User: The target is a Methanosarcina group II intron maturase-specific domain-containing protein, possibly just one domain: MILSKEWINSDRVEAVLDVVGLEFNKEKTYVGNAVNGFEFVGFYFQEIIDENGLERNIKIIPTEGSIEKVIEIIESIVSAEKSNFDDKNKNRAYNSIIKNISKVLDPWVNYYKHTDYAAGLERIEQSVNKRIKEFT

The starting binder is a nanobody: QVQLVESGGGLVQPGGSLRLSCAASRSLDKRYSMGWYRQAPGKERESVASHYPYGYALYADSVKGRFTISRDNAKNTVYLQMNSLKPEDTAVYYCTTLNTYTGEQSWGQGTQVTVSS

A model of the two together, with the target as the first chain:
Amino acid sequence: MILSKEWINSDRVEAVLDVVGLEFNKEKTYVGNAVNGFEFVGFYFQEIIDENGLERNIKIIPTEGSIEKVIEIIESIVSAEKSNFDDKNKNRAYNSIIKNISKVLDPWVNYYKHTDYAAGLERIEQSVNKRIKEFT
Amino acid sequence: QVQLVESGGGLVQPGGSLRLSCAASRSLDKRYSMGWYRQAPGKERESVASHYPYGYALYADSVKGRFTISRDNAKNTVYLQMNSLKPEDTAVYYCTTLNTYTGEQSWGQGTQVTVSS
Repeated sequence: MILSKEWINSDRVEAVLDVVGLEFNKEKTYVGNAVNGFEFVGFYFQEIIDENGLERNIKIIPTEGSIEKVIEIIESIVSAEKSNFDDKNKNRAYNSIIKNISKVLDPWVNYYKHTDYAAGLERIEQSVNKRIKEFT
Repeated sequence: QVQLVESGGGLVQPGGSLRLSCAASRSLDKRYSMGWYRQAPGKERESVASHYPYGYALYADSVKGRFTISRDNAKNTVYLQMNSLKPEDTAVYYCTTLNTYTGEQSWGQGTQVTVSS
């Protein structure tokens, strides 16, 4: 990964990398071609120019792969509860699904908390709501 | 249908450790989740630990921090490492697999774990 100090707000990049326990080494900071976009440790980095065309910033979002993996895990959790529920335990099964989904989503949100993750979270929530609606 | 063979159960003192193994009769791809349930006399069967796609594991609150589920795909085997065992962990432990796409589920015959001084 190569990032240019002249083109990137290093404070924001450091905050994202600190979540994963990586350090930003300014002496080894790499010049990157963020104009084309790149992926690193589950993040997608893309250079943007502000609305006035005067400052360079970086858009940081979750990768498509990260979103797809979370959706697949959640679908597996719902499928497992579906296989083991009956009319007597329907409310317990529903509460178990919600609890287990939260155990997956809370770490995901924490990992991406310094990024522009709202659109990715919305996709995950739409998939979850669809699967929960099919359960009920 | 997948056949499951459990091993590793037995009698252990409180505070002790056991490792349960569950071998599947054939290779299982990522569409299968694997897990452990347990049932004590007079109680409902309960989920203990589950291993989902991408190595994601979930645990019952009563065992979190003490039990660890792991999966060795090369050996078609799932393990349950049980540490800091308590008398309350005494139960028959069942291995299960679930194809998350089809709903096909298989169960082992169970292995007895007894925690007693």

Where does it sit?

Advisor: Every structure and binding outcome here is predicted, not measured. Numbering is sequential along each chain, without an antibody scheme. The nanobody covers a helical face, with CDR2 against target Lys69 to Ile77 and Asn100 to Val104, and CDR3 around target Ser79 and Ala80. Framework Glu44 pairs with target Arg92, and framework Asp61 with target Lys99 and Lys103. Each candidate is compared with its parent, the best design so far.

User: Say we introduce R31Y+Y54H. Gain, loss, or no real change?

Advisor: No real change is predicted, so the parent stays. In CDR2, His54 keeps tyrosine's hydrogen bond to target Glu72 and contact with Lys69, but leaves Ile73. In CDR1, Arg31 has no stable partner, and Tyr31 only grazes target Glu72.

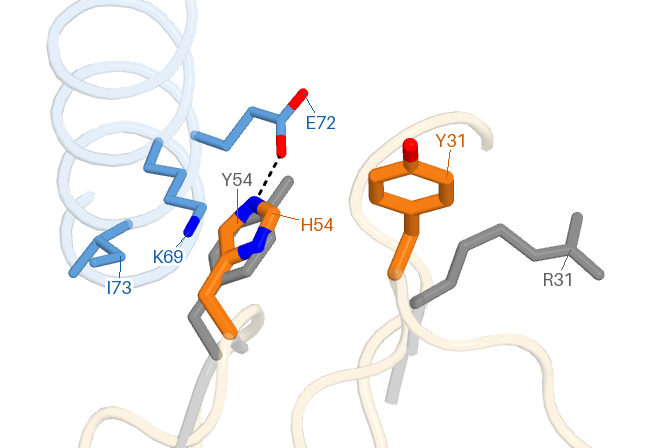
R31Y+Y54H, with old side chains gray, new ones orange, and target Lys69, Glu72 and Ile73 blue. Each close-up shows one of several predicted models, with close polar atoms joined by dashes; the text counts only contacts that most of the models share.

User: How does L58R+L98Y+T100I stack up?

Advisor: Behind the parent in predicted binding, with no reliable placement. CDR2's Leu58 normally touches target Ile77, Asn100 and Lys103, while CDR3's Leu98 and Thr100 cover target Ser76, Ser79 and Ala80. Arginine beside a lysine may be unfavorable, but no mutation is isolated.

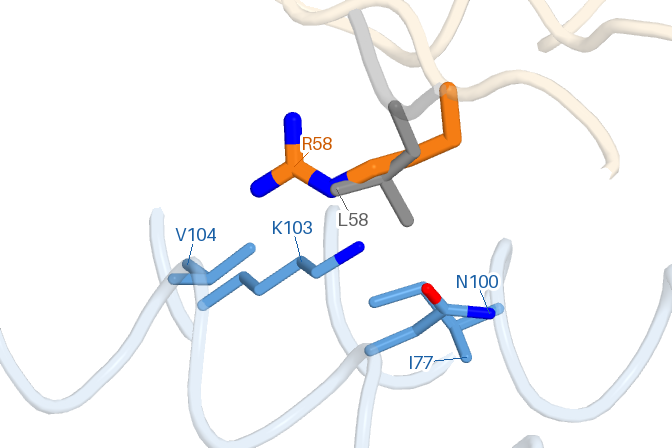
L58R beside target Ile77, Asn100 and Lys103.

User: Does Y52I+Y54D+L58T lose affinity?

Advisor: Yes, predicted affinity falls, and the docking is uncertain. CDR2's Tyr52 rests on target Ser76 and Ile77 in the parent. Shrinking it along with binder Tyr54 and Leu58 probably removes too much packing surface.

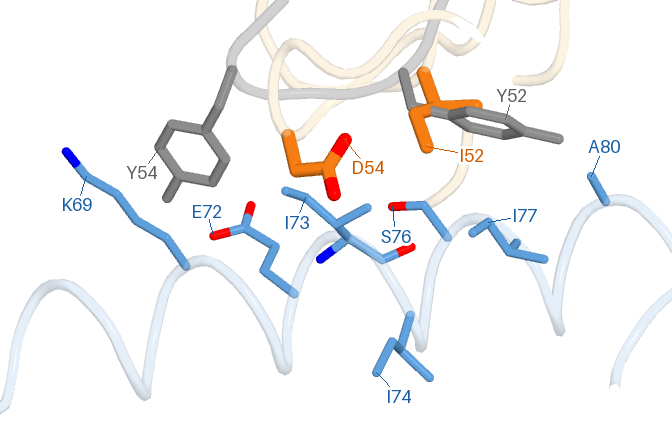
Y52I+Y54D overlaid on the parent's pose, near target Glu72, Ser76 and Ile77.

User: Rate Y54R+G103F: helps, hurts, or neutral?

Advisor: It hurts in the prediction, which settles on no clear pose. Replacing binder Tyr54 with arginine would put positive charge near target Lys69. CDR3's Gly103 just brushes target Ser83, and a ring might not fit there.

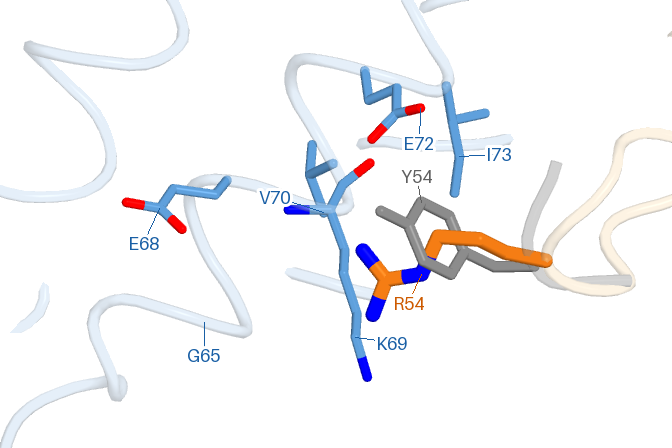
Y54R overlaid on the parent's pose, near target Lys69, Glu72 and Ile73.

User: Is Y54H+Y56T an upgrade or a downgrade?

Advisor: A predicted downgrade, without a dependable pose. CDR2's Tyr56 lies against target Ile73 and Val104 and hydrogen-bonds to the Lys103 backbone. Since Y54H seems tolerated alongside R31Y, threonine's short reach is the likelier cause.

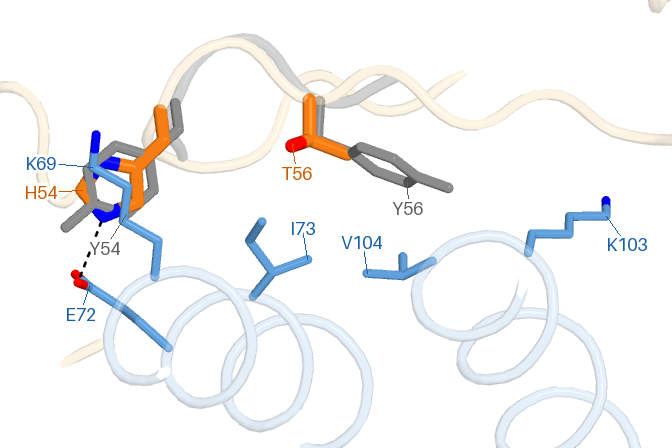
Y54H+Y56T with target Glu72, Ile73, Lys103 and Val104.

User: Suppose we make S33V+L98Y. Gain or loss?

Advisor: A predicted gain, and this becomes the parent. CDR1's Val33 meets target Ala80, where serine has no lasting contact. Binder Tyr98 keeps leucine's contacts with target Ser79 and Ala80 and extends to Ser83. Both plausibly fill space around these small residues, so neither takes sole credit.

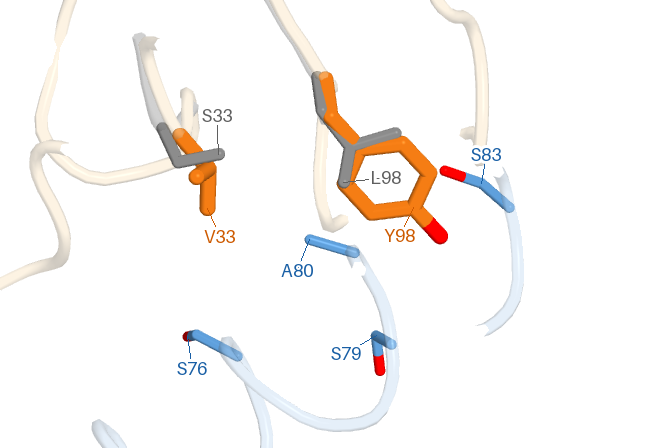
S33V+L98Y with target Ser79, Ala80 and Ser83.

User: How does P53L+Y54H+G55D compare with that parent?

Advisor: Ahead in the modelling, so these CDR2 mutations carry forward. Leu53 touches target Ser76 as proline does, but adds a backbone hydrogen bond, perhaps because it has the amide hydrogen proline lacks. His54 retains tyrosine's contacts, and position 55 remains unengaged. Elsewhere, binder Tyr52 gains a hydrogen bond to target Glu81, while binder Leu58 leaves target Ile77.

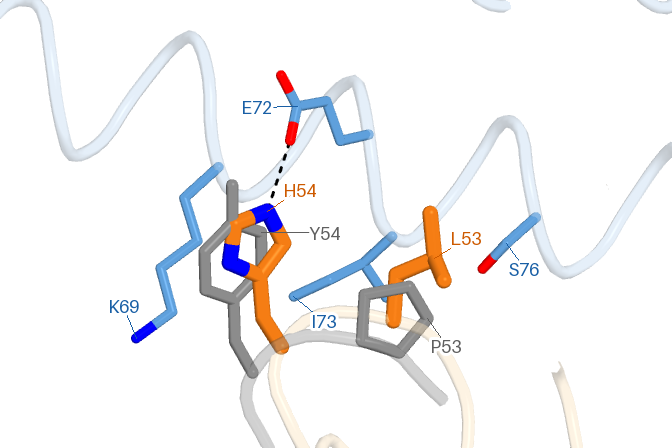
P53L+Y54H with target Lys69, Glu72, Ile73 and Ser76.

User: Does Y52R+Y59W+Y98P cost affinity?

Advisor: Yes, a large loss is predicted, with no trustworthy pose. The binder gives up rings lying on target Ile77 and Ala80, and proline may distort CDR3. CDR2's Tyr59 bonds to target Lys103 through its own backbone, so tryptophan's effect is unclear.

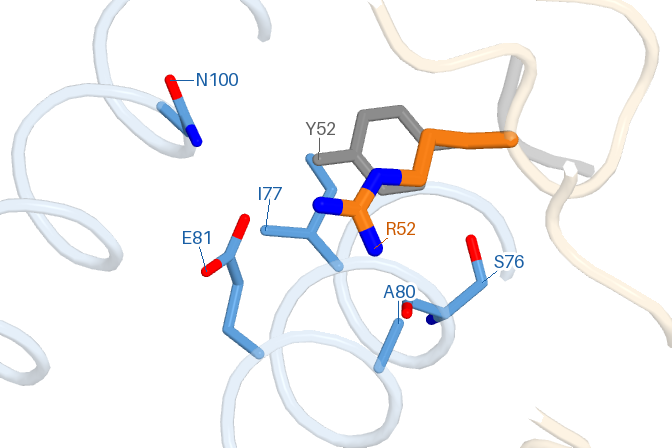
Y52R overlaid on the parent's pose, near target Ser76, Ile77 and Glu81.

User: Does V33T+Y98Q+Q105K help or hurt?

Advisor: It hurts predicted binding badly. Thr33 only skims target Ser76 and Ala80, which valine covers. Gln98 hydrogen-bonds to the target backbone at Ser79 and Ala80 but packs less widely than tyrosine. In CDR3, Lys105 loses glutamine's hydrogen bonds to target Ser83 and Asn84. The bonds to target Ser76, Glu81 and Arg92 also go, and the new contacts apparently cannot compensate.

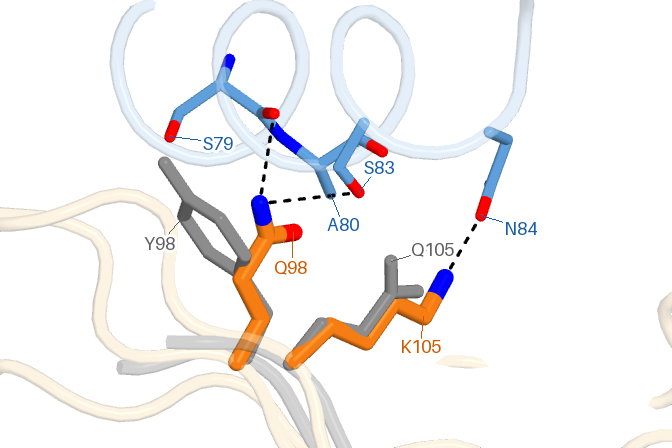
Y98Q+Q105K with target Ser79, Ala80, Ser83 and Asn84.

User: Upgrade or downgrade for Y52I+Y98V+Q105H?

Advisor: A steep computed downgrade, with the placement unresolved. Short branched residues probably cannot cover what binder Tyr52 and Tyr98 do. Isoleucine's side chain cannot hydrogen-bond to target Glu81, and histidine may miss glutamine's partners, target Ser83 and Asn84.

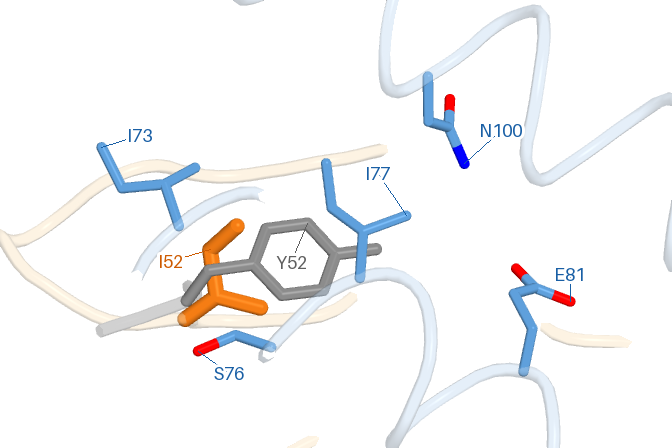
Y52I among target Ser76, Ile77 and Glu81.

User: Say we try Y52F+L53Q+Y56W. Gain, loss, or neither?

Advisor: A large predicted loss, leaving no firm pose to interpret. Phe52 lacks the hydroxyl for target Glu81, Gln53 puts a polar group where leucine meets target Ser76, and Trp56 may crowd target Ile73 and Val104.

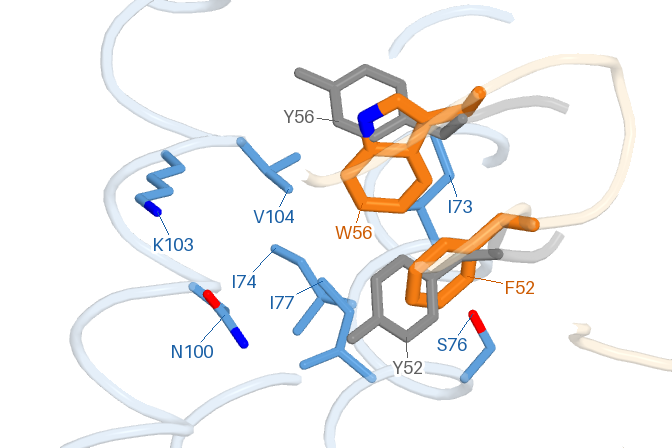
Y52F+Y56W overlaid on the parent's pose, near target Ile73, Ile77 and Val104.

User: Where does L53F+L58N stand against the parent?

Advisor: Behind it, by prediction. Phe53 preserves leucine's contacts with target Ser76. Asn58 trades packing against target Asn100 and Lys103 for a hydrogen bond to Asn100, and binder Tyr52 and Tyr59 lose their hydrogen bonds. Position 58 may prefer a nonpolar side chain.

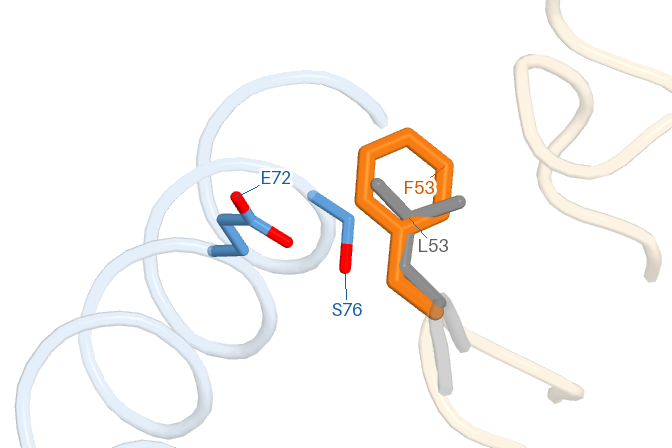
L53F beside target Glu72 and Ser76.

User: Does Y52H+Y98W+Q105D lose affinity?

Advisor: Yes, expected affinity drops sharply. His52 stays on target Ile77 but hydrogen-bonds to Ser76 instead of Glu81. Trp98, despite its size, hardly reaches target Ala80 and Ser83, and Asp105, shorter than glutamine, disengages. Binder Val33 leaves target Ala80 and binder Leu53 moves from target Ser76 to Glu72, suggesting a shifted interface.

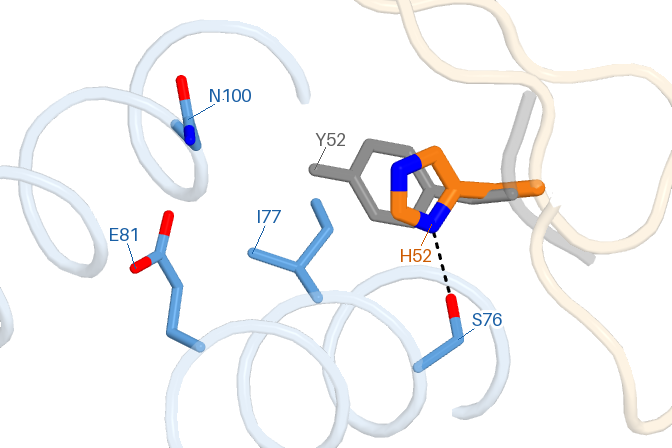
Y52H with target Ser76, Ile77 and Glu81.

User: How would you rate Y56R+L58F?

Advisor: It hurts greatly in the modelling, and no convincing pose emerges. Arg56 would replace tyrosine with a charge against hydrophobic target Ile73 and Val104. Phe58 may be too bulky for leucine's place by target Asn100 and Lys103.

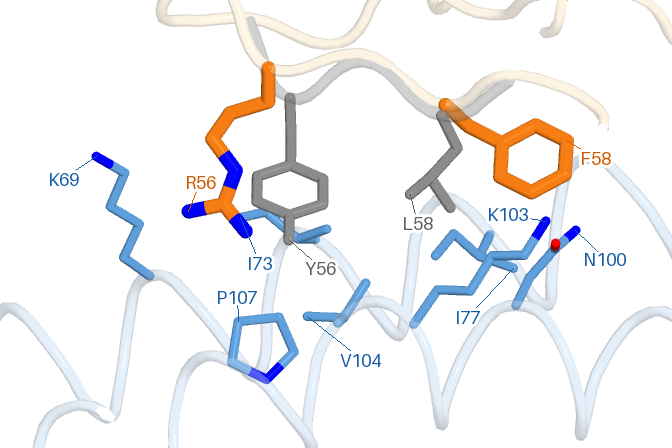
Y56R+L58F overlaid on the parent's pose, near target Ile73, Asn100, Lys103 and Val104.

User: Is L53Y+Y59W+Y98F a step up or down?

Advisor: A long step down in predicted binding. It enlarges the binder residues by target Ser76 and Lys103 and removes the hydroxyl from the ring covering target Ser79, Ala80 and Ser83. With the pose uncertain, the cause stays open.

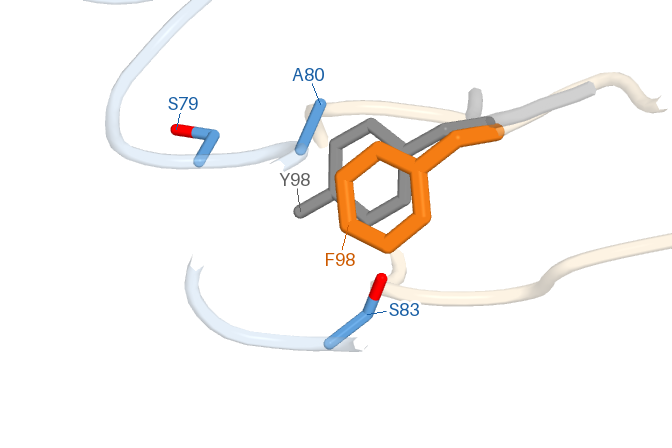
Y98F with target Ser79, Ala80 and Ser83.

User: And V33I+Y59F: gain, loss, or no real change?

Advisor: A large computed loss. Ile33 still touches target Ser76 and Ala80, and Phe59 keeps its backbone bond to target Lys103, so local contacts do not explain it. However, binder Tyr52 and Leu53 lose their hydrogen bonds to target Glu81 and Ser76, possibly through a small displacement.

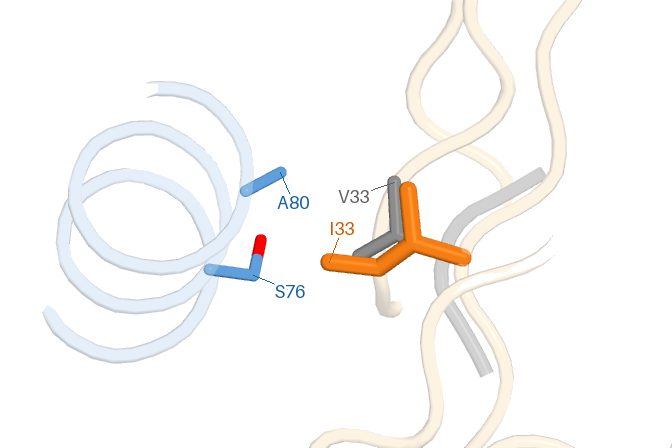
V33I beside target Ser76 and Ala80.

User: How does L58I+Y101R stack up?

Advisor: Ahead in predicted binding, and it becomes the parent. Ile58 keeps leucine's contacts with target Asn100 and Lys103 and regains Ile77, perhaps through its different branching. CDR3 position 101 has no stable contact before or after, though an indirect contribution is possible. Binder Arg31 gains a salt bridge to target Glu72, which His54 now only hydrogen-bonds, and framework Tyr37 gains a hydrogen bond to target Glu81.

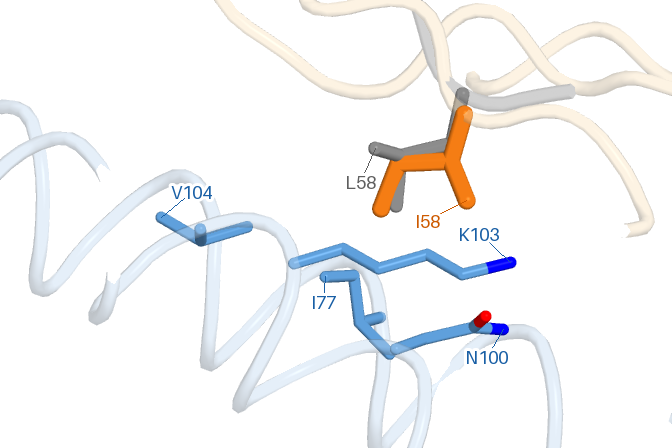
L58I with target Ile77, Asn100 and Lys103.

User: Which design comes out best?

Advisor: The one carrying S33V+P53L+Y54H+G55D+L58I+L98Y+Y101R, which has a confidently modelled interface and far better predicted binding than the start: QVQLVESGGGLVQPGGSLRLSCAASRSLDKRYVMGWYRQAPGKERESVASHYLHDYAIYADSVKGRFTISRDNAKNTVYLQMNSLKPEDTAVYYCTTYNTRTGEQSWGQGTQVTVSS

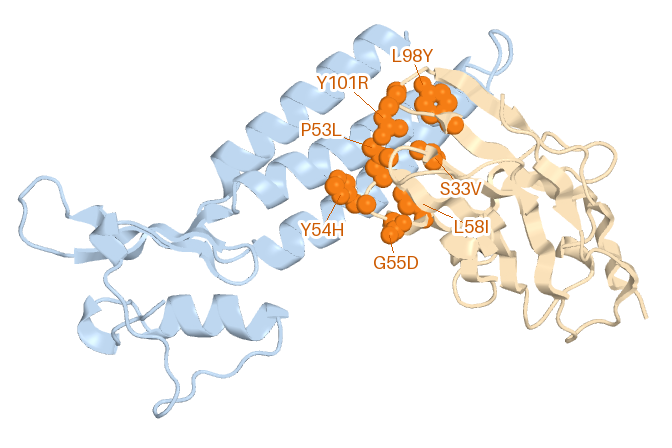
The final complex, with the target pale blue, the binder pale orange and mutated side chains as orange spheres.

User: What does this target want from a binder?

Advisor: The predictions favor tyrosines against its helices: binder Tyr52 at target Ser76, Ile77 and Glu81, Tyr56 at target Ile73 and Val104, and Tyr98 at target Ser79, Ala80 and Ser83. Around these they favor modest aliphatic residues, namely Val33, Leu53 and Ile58, with histidine or tyrosine at 54. Polar support comes from binder Gln105 and Tyr37 near target Asn84, the backbone of binder Tyr59, and the salt bridges of binder Arg31, Glu44 and Asp61.

They disfavor replacing Tyr52, Tyr56, Tyr59 or Tyr98, even with other aromatics, changing Val33 or Gln105, and putting arginine or aspartate at 54 or polar or bulky residues at 58. Because every candidate combines mutations, these preferences for single positions remain inferences.